Mutations at a nanobody interface with the sulfur reduction protein DsrE

The target was DsrE from the TACK group, possibly one domain of the protein: MATLKVVIKLLLGPYTFEHSEVAVKIAEKALERGAEVILFLYMDGVHCVKKGQKPREFANIEEKIAQLACRGVKVVACMRCATARGYSLEDVVEGSSFEPLHYFAEHVKSADVVITIGK

The starting binder was a nanobody (VHH) of 119 residues: QVKLEESGGGLVQAGRSLRLSCAASEHLLRILSMGWFRQAPGKERESVAVILLRSGVTSYADSVKGRFTISRDNAKKTLYLQMNSLKPEDTAVYYCAARRPGSTKFGSWGQGTQVTVSS

Predicted complex (target, then binder):
Amino acid sequence: MATLKVVIKLLLGPYTFEHSEVAVKIAEKALERGAEVILFLYMDGVHCVKKGQKPREFANIEEKIAQLACRGVKVVACMRCATARGYSLEDVVEGSSFEPLHYFAEHVKSADVVITIGK
Amino acid sequence: QVKLEESGGGLVQAGRSLRLSCAASEHLLRILSMGWFRQAPGKERESVAVILLRSGVTSYADSVKGRFTISRDNAKKTLYLQMNSLKPEDTAVYYCAARRPGSTKFGSWGQGTQVTVSS
């Protein structure tokens, strides 16, 4: 059986609601089952990979995404979204790439599961 | 294509330590992540420890947390696995693997080195 391909699109930033925690948990479970996982960060979701996050009352989303990247999750930020918010690649979790929106569309076409988290 | 050569395996008594090395054919900063995987007879290959090479972020299997430490030496182009408090269940062939930026897969693998832990 071919490897399951999961694309997760996250539109909301960390620490206001549980959206980023849910996205991380889904990615973790998919990875544990041997899936190819792409975490696409759109709009305010790009803040999830900003370096230097120091939450006091929450699990650190930067750290969780870095561990996902370490284990093989492809972490992709929308290029327009990230640059509009002042980020360069040096500002974000190692292994993150900035890609145009059509990159996401191409992966959606080939994905077995597509999950959008946020409004 | 990065080439990987493991060394340091062998027969060791339970409770003792062993250090595995993996020499890479190119500078580690051209690689996104590296890791150690193992396969025991009759079992599927499993992730043991992985590291993001620029940041040093690590992830470990639950069964080895606190006992094994992954590290790297950029100058020597070498990945290490320090294995302390070894148990018979750690007996396996240990593989070094590398993942390129942009990939969801560890696409380069070493030949493996046998670790046997006697009780």
């Amino acid at each position: 059986m071919a490897t399951l391909k999961v694309v997760i699109k996250l539109l909301l930033g960390p620490y206001t609601f549980e959206h980023s925690e849910v996205a991380v948990k889904i990615a973790e479970k998919a990875l544990e089952r041997g899936a190819e996982v792409i975490l696409f960060l759109y709009m305010d979701g790009v803040h999830c990979v900003k370096k230097g996050q120091k939450p006091r009352e929450f699990a650190n989303i930067e750290e969780k995404i870095a561990q996902l990247a370490c284990r093989g999750v492809k972490v992709v930020a929308c290029m327009r979204c990230a640059t509009a918010r002042g980020y360069s690649l040096e500002d974000v979790v190692e292994g993150s790439s900035f890609e145009p929106l059509h990159y996401f569309a191409e992966h959606v076409k080939s994905a077995d599961v597509v999950i959008t988290i946020g409004k | 294509q990065v080439k990987l050569e493991e060394s340091g395996g062998g027969l060791v008594q339970a409770g003792r330590s062993l250090r595995l090395s993996c020499a890479a054919s190119e500078h580690l900063l051209r690689i996104l992540s590296m890791g150690w995987f193992r396969q025991a007879p009759g079992k599927e290959r499993e992730s043991v420890a992985v590291i993001l090479l620029r940041s040093g972020v690590t992830s470990y299997a639950d069964s080895v947390k606190g006992r094994f430490t992954i590290s790297r030496d950029n100058a020597k182009k070498t990945l290490y696995l320090q294995m302390n408090s070894l148990k018979p269940e750690d007996t396996a062939v240990y593989y070094c693997a590398a993942r390129r930026p942009g990939s969801t897969k560890f696409g380069s693998w070493g030949q493996g080195t046998q670790v046997t832990v006697s009780s």

Both chains are numbered sequentially, without an antibody numbering scheme. The site on the target comprised helical residues E63, A66, Q67, A69, C70 and R71, loop residues G72, V93, E94 and G95, and strand residue K74. In the starting complex, the binder's CDR2 lay across the helix and the target's E94, L32 of CDR1 rested against the same loop, and CDR3 reached the end of the helix and the target's K74 and E36. All structures were generated by computation, and all effects on binding were predicted from them, not measured. Each round mutated the parent, meaning the best design so far, and was compared with it.

Round 1 introduced S55N in CDR2, and predicted binding was greatly reduced. The serine had nestled against the target's E94, hydrogen bonding to it through both backbone and side chain. The variant could not be placed reliably on the target. Asparagine can also donate hydrogen bonds, but its longer amide may not have suited a geometry that fitted a short hydroxyl.

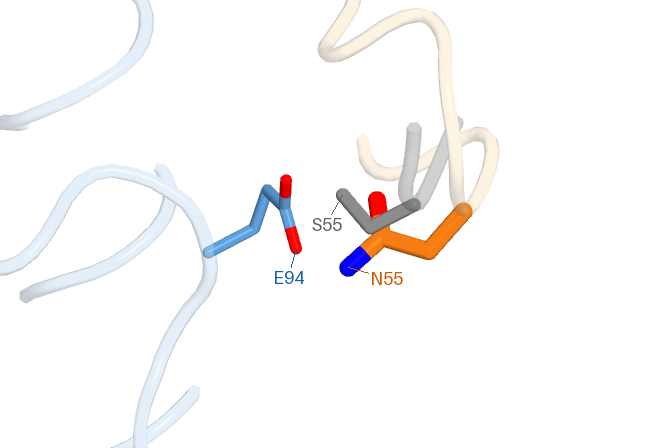
S55N is shown beside the target's E94, with the old side chain in gray, the new one in orange and the target in blue. Each close-up shows one of several predicted models, with close polar atoms joined by dashes; the discussion ignores those that don't recur across predictions.

In round 2, R99G in CDR3 ranked far below the parent. The arginine had hydrogen bonded to the backbone of the target's A69 and lain against G72, and no dependable complex emerged without it. Glycine removes the side chain and frees the backbone, so it may have left both a gap and a looser loop.

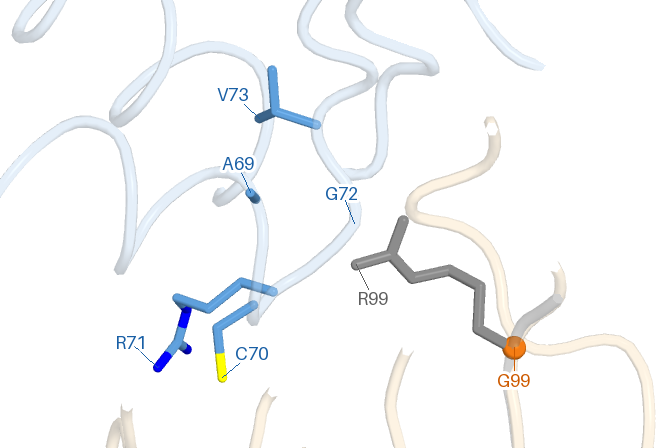
R99G is shown near target residues A69 to V73, with the variant laid onto the earlier design's pose.

Round 3 combined L32I+R54I+G56D across CDR1 and CDR2, and the calculation strongly disfavored it. The binder's L32 had covered the target's E94 and G95, R54 had contacted E94 and bonded to it through its backbone, and G56 had grazed it. The variant's binding mode was unresolved. Exchanging a positive charge for a negative one near a glutamate could be repulsive, but the three effects could not be separated.

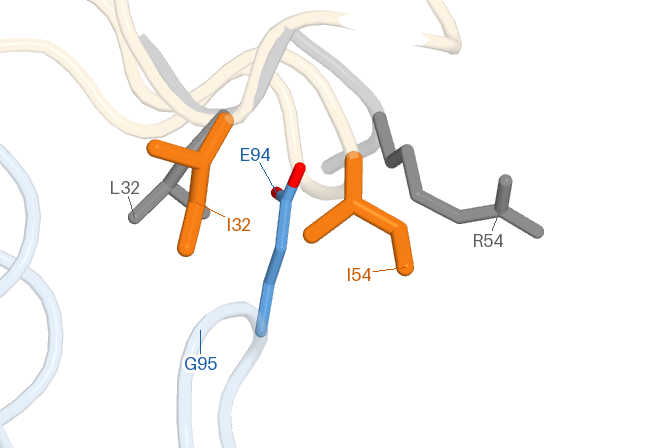
R54I and L32I are shown near the target's E94 and G95, with the variant laid onto the earlier design's pose.

Round 4, V50E+L52Y+R54K in CDR2, was predicted to be very damaging. The binder's V50 had rested on the target's C70 and R71, L52 on A69, C70 and E94, and R54 on E94. No credible arrangement of the chains was found. Burying a glutamate or accommodating a large tyrosine may have been costly, although neither was tested alone.

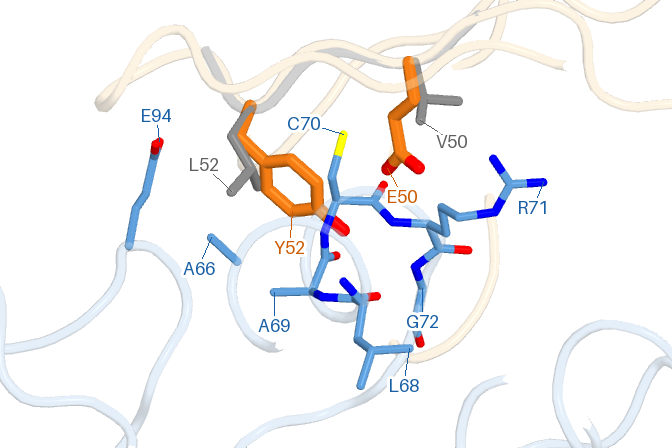
L52Y and V50E are shown near target residues including A69, C70, R71 and E94, with the variant laid onto the earlier design's pose.

Round 5 tested S55R, which was expected to reduce affinity sharply. Arginine might seem a natural partner for the target's E94, yet no trustworthy interface replaced the serine's hydrogen bonds. Together with S55N, this suggested that a close fit mattered more here than complementary charge.

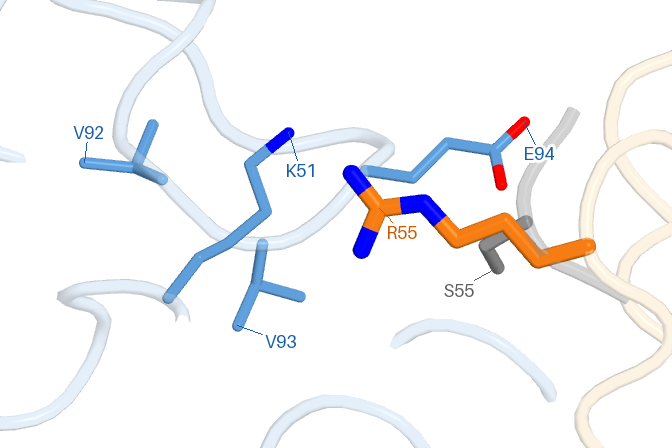
S55R is shown with the target's K51, V92, V93 and E94.

In round 6, L52F ranked much lower than the parent. The leucine had spanned the target's helix and loop, touching A69, C70 and E94, whereas the phenylalanine variant had no well-defined position on the target. Both residues are hydrophobic, so the larger, rigid ring was the likelier difficulty.

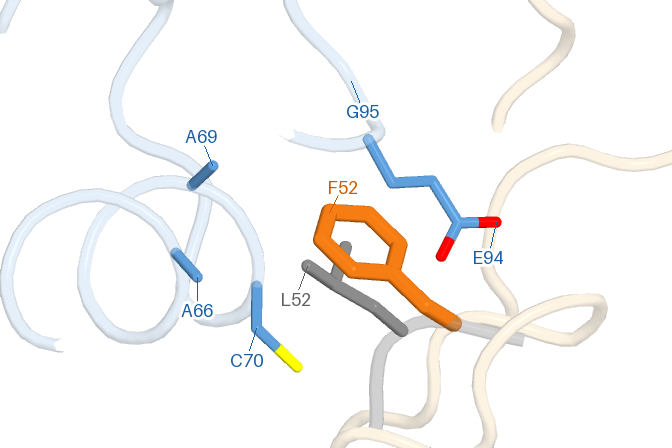
L52F is shown with the target's A66, A69, C70, E94 and G95.

With R99F, in round 7, predicted binding fell steeply. Phenylalanine could not reproduce the arginine's hydrogen bond to the target's A69, and the complex was too uncertain to reveal new contacts. Restoring bulk as an aromatic ring thus did not remedy the loss seen with glycine.

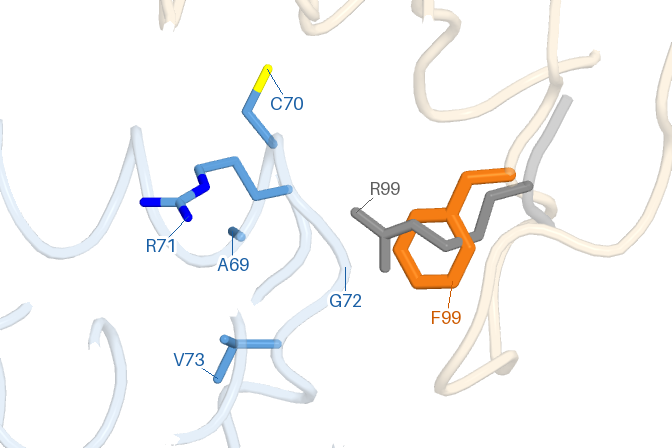
R99F is shown beside target residues A69 to V73.

Round 8 introduced V50L in CDR2, which was expected to enhance affinity and became the new parent. Leucine contacted the same target residues as valine, C70 and R71. Its extra carbon may have filled the space over the cysteine and the aliphatic part of the arginine more completely. Nearby, the backbone of the binder's T58 gained a hydrogen bond to the target's Q67, while V57 lost its contact with that residue.

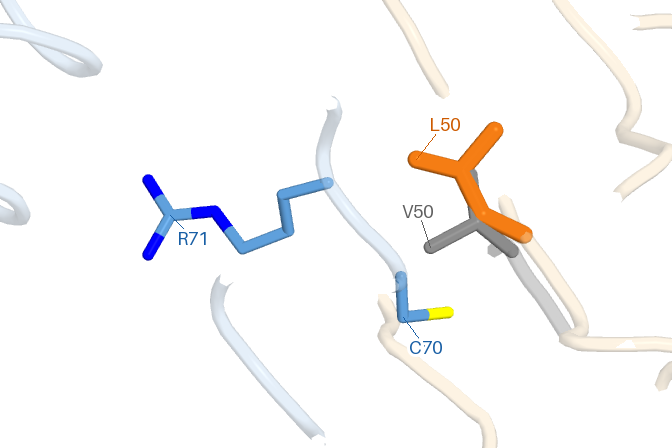
V50L is shown against the target's C70 and R71.

In round 9, L52H was strongly disfavored by the calculation. The leucine's packing between the target's C70 and E94 gave way to an indeterminate complex. Histidine is flatter and more polar than leucine, and in this parent it apparently could not make up for the lost nonpolar contact.

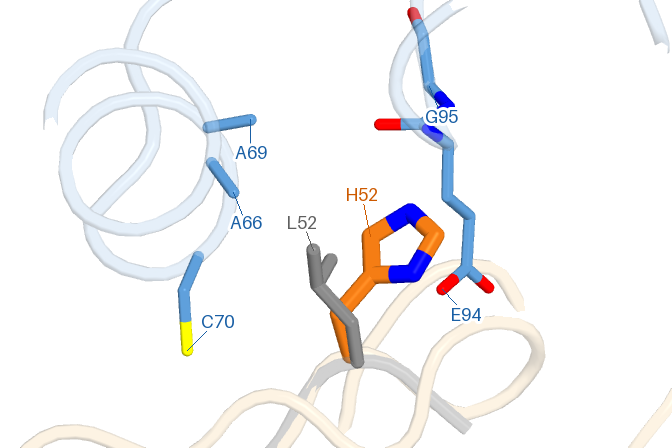
L52H is shown near the target's A66, A69, C70, E94 and G95, with the variant laid onto the earlier design's pose.

Round 10 made S59G in CDR2, and predicted binding was much reduced. The serine had leaned on the target's R71, while glycine only brushed Q67 and C70. The loss of that contact, perhaps with added backbone flexibility, could account for the result.

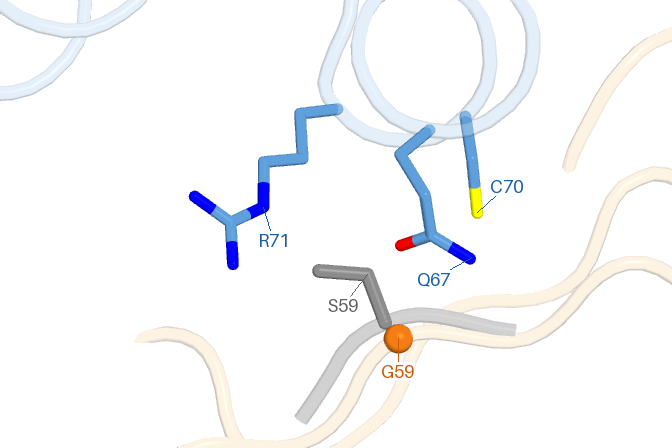
S59G is shown with the target's Q67, C70 and R71.

In round 11, R99L ranked higher and was carried forward alongside L50. Leucine gave up the hydrogen bond to the target's A69 and only skimmed A69, C70 and G72, so its own contacts did not explain the gain. Elsewhere, the binder's S33 came against the target's C70 and hydrogen bonded to its backbone, and L52 reached A66, although the bond from T58 to Q67 was lost. A medium aliphatic side chain may have let the binder settle in a way that glycine and phenylalanine, both tried before V50L, had not.

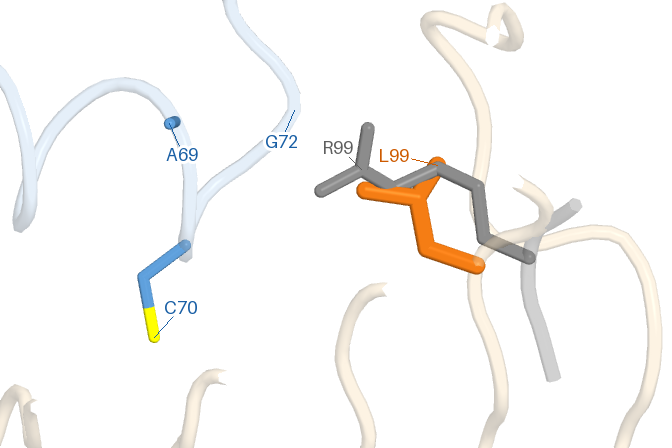
R99L is shown with the target's A69, C70 and G72.

Round 12 joined T58A+S59N+L99F in CDR2 and CDR3, a combination predicted to be highly damaging. Locally it looked productive, as three marginal contacts became firmer: the backbone of A58 bonded to the target's Q67, N59 bonded to Q67 and met R71, and F99 lay against G72. However, the binder's S33 lost its hold on the target's C70, and L52 left A66. The ring at 99 may have disturbed this central packing, consistent with round 7, but its effect was not isolated.

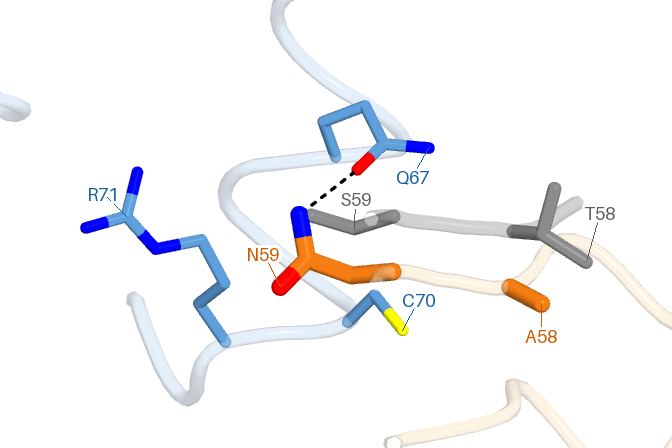
S59N and T58A are shown with the target's Q67, C70 and R71.

Round 13, F106M in CDR3, was expected to weaken affinity considerably. In the parent, the phenylalanine lay against the target's R71, whereas methionine made only glancing contact with C70. A new hydrogen bond and packing between the binder's K105 and the target's T3 did not compensate. The flexible side chain probably covered the end of the helix less well than a ring.

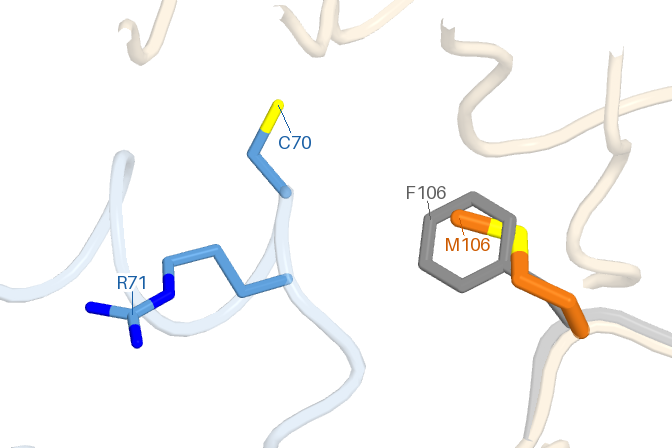
F106M is shown with the target's C70 and R71.

Round 14 repeated L52H, now in the parent containing L99, and it ranked far lower. Here the leucine at 52 had contacted the target's A66, C70 and E94, and its replacement again left the complex unresolved. The change at 99 had not made histidine acceptable.

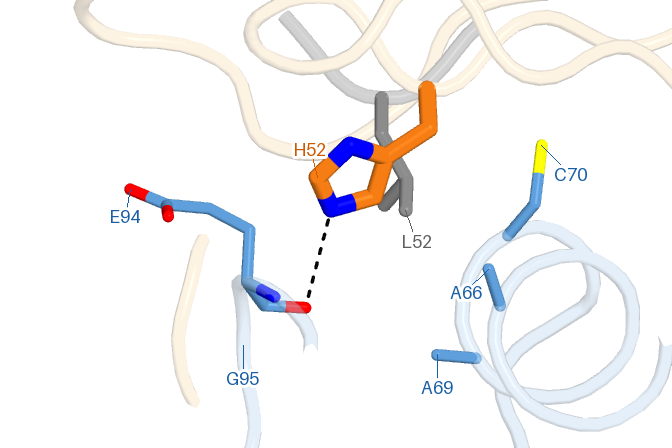
L52H is shown with the target's A66, A69, C70, E94 and G95.

In round 15, L53R+S55T+G56T in CDR2 greatly lowered predicted binding. The binder's L53 and G56 had been at the fringe of the target's E94, while S55 was hydrogen bonded to it. No reliable placement was obtained. Threonine retains a hydroxyl, but branching at 55 and the loss of glycine at 56 might have strained the turn; no single mutation could be held responsible.

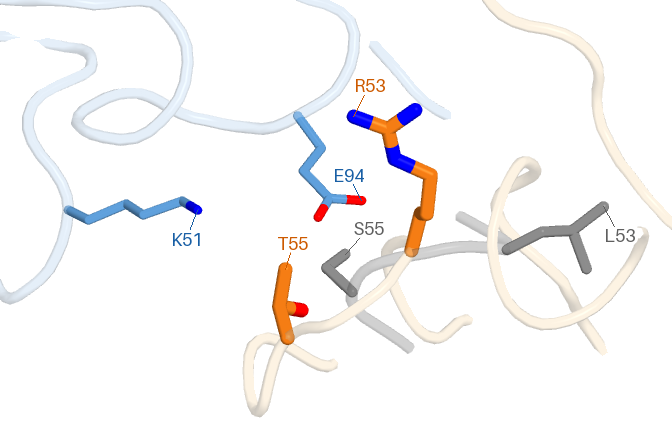
S55T and L53R are shown with the target's K51 and E94.

Round 16 combined L52H+S59D+F106Y in CDR2 and CDR3; predicted binding was improved, and the variant became the parent. H52 kept the leucine's contacts with the target's A66, C70 and E94 and added a hydrogen bond to the E94 backbone. D59, replacing a loosely engaged serine, lay against Q67 and formed a salt bridge with R71. Y106 shifted from R71 to C70 and hydrogen bonded to its backbone.

The rest of the interface adjusted as well. The binder's V57 reached the target's E63, L99 closed onto C70, and T58 regained its bond to Q67, while the bond from S33 to C70 and the backbone bonds from R54 and S55 to E94 disappeared. Because L52H alone had twice been damaging, its acceptance evidently depended on one or both accompanying mutations. The gain could be assigned only to the set.

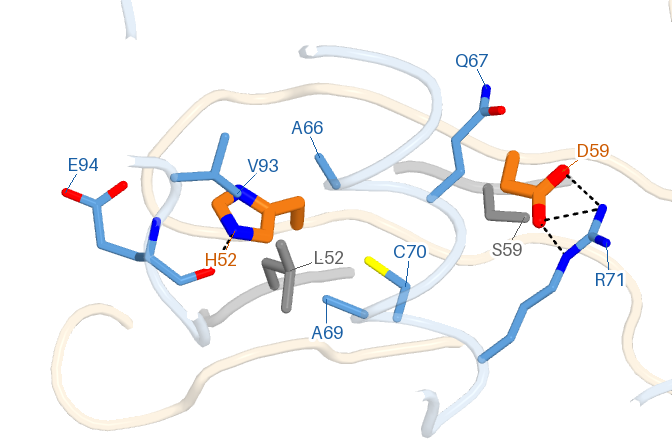
L52H and S59D are shown with target residues including A66, Q67, C70, R71 and E94.

In round 17, D59Q left predicted binding essentially unchanged, and the parent was retained. Glutamine gave up the salt bridge but contacted the target's Q67 and R71 and hydrogen bonded to the Q67 backbone. A neutral polar side chain could apparently serve about as well as a charged one.

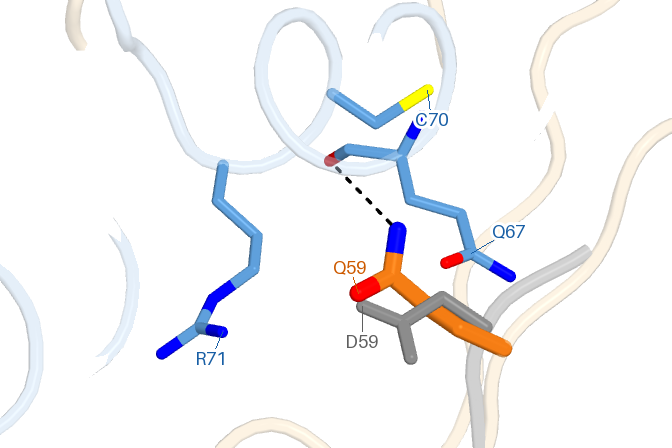
D59Q is shown with the target's Q67, C70 and R71.

The best design was that of round 16, carrying V50L+L52H+S59D+R99L+F106Y. It ranked far above the start and had a confidently modelled interface. Its sequence was: QVKLEESGGGLVQAGRSLRLSCAASEHLLRILSMGWFRQAPGKERESVALIHLRSGVTDYADSVKGRFTISRDNAKKTLYLQMNSLKPEDTAVYYCAALRPGSTKYGSWGQGTQVTVSS

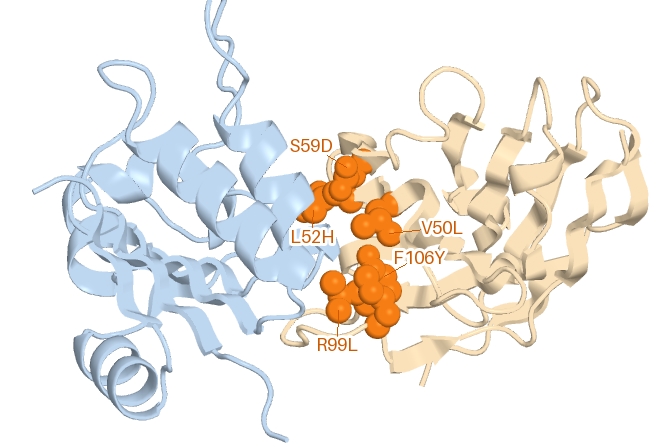
The final complex is shown with the target in pale blue, the binder in pale orange and the side chains that differ from the start as orange spheres.

Overall, the predictions favored close packing around the target's C70, which was surrounded by the binder's S33, L50, H52, L99 and Y106. Leucine was preferred to valine at 50 and to arginine at 99, where glycine and phenylalanine were disfavored. Position 106 appeared to need an aromatic ring rather than methionine. At 52 the calculation favored leucine over phenylalanine, and accepted histidine only after it arrived with D59 and Y106.

Along the helix, the binder's V57 and the backbone of T58 engaged the target's Q67, and position 59 suited a polar side chain able to reach both Q67 and R71. Aspartate and glutamine served similarly, whereas glycine was best avoided. At the target's E94 loop, the predictions favored leaving the binder's L32, R54 and S55 in place, although the first two were changed only in combinations. Every variant with a larger residue at 55 ranked far lower, even when it offered a charge opposite to that of the glutamate.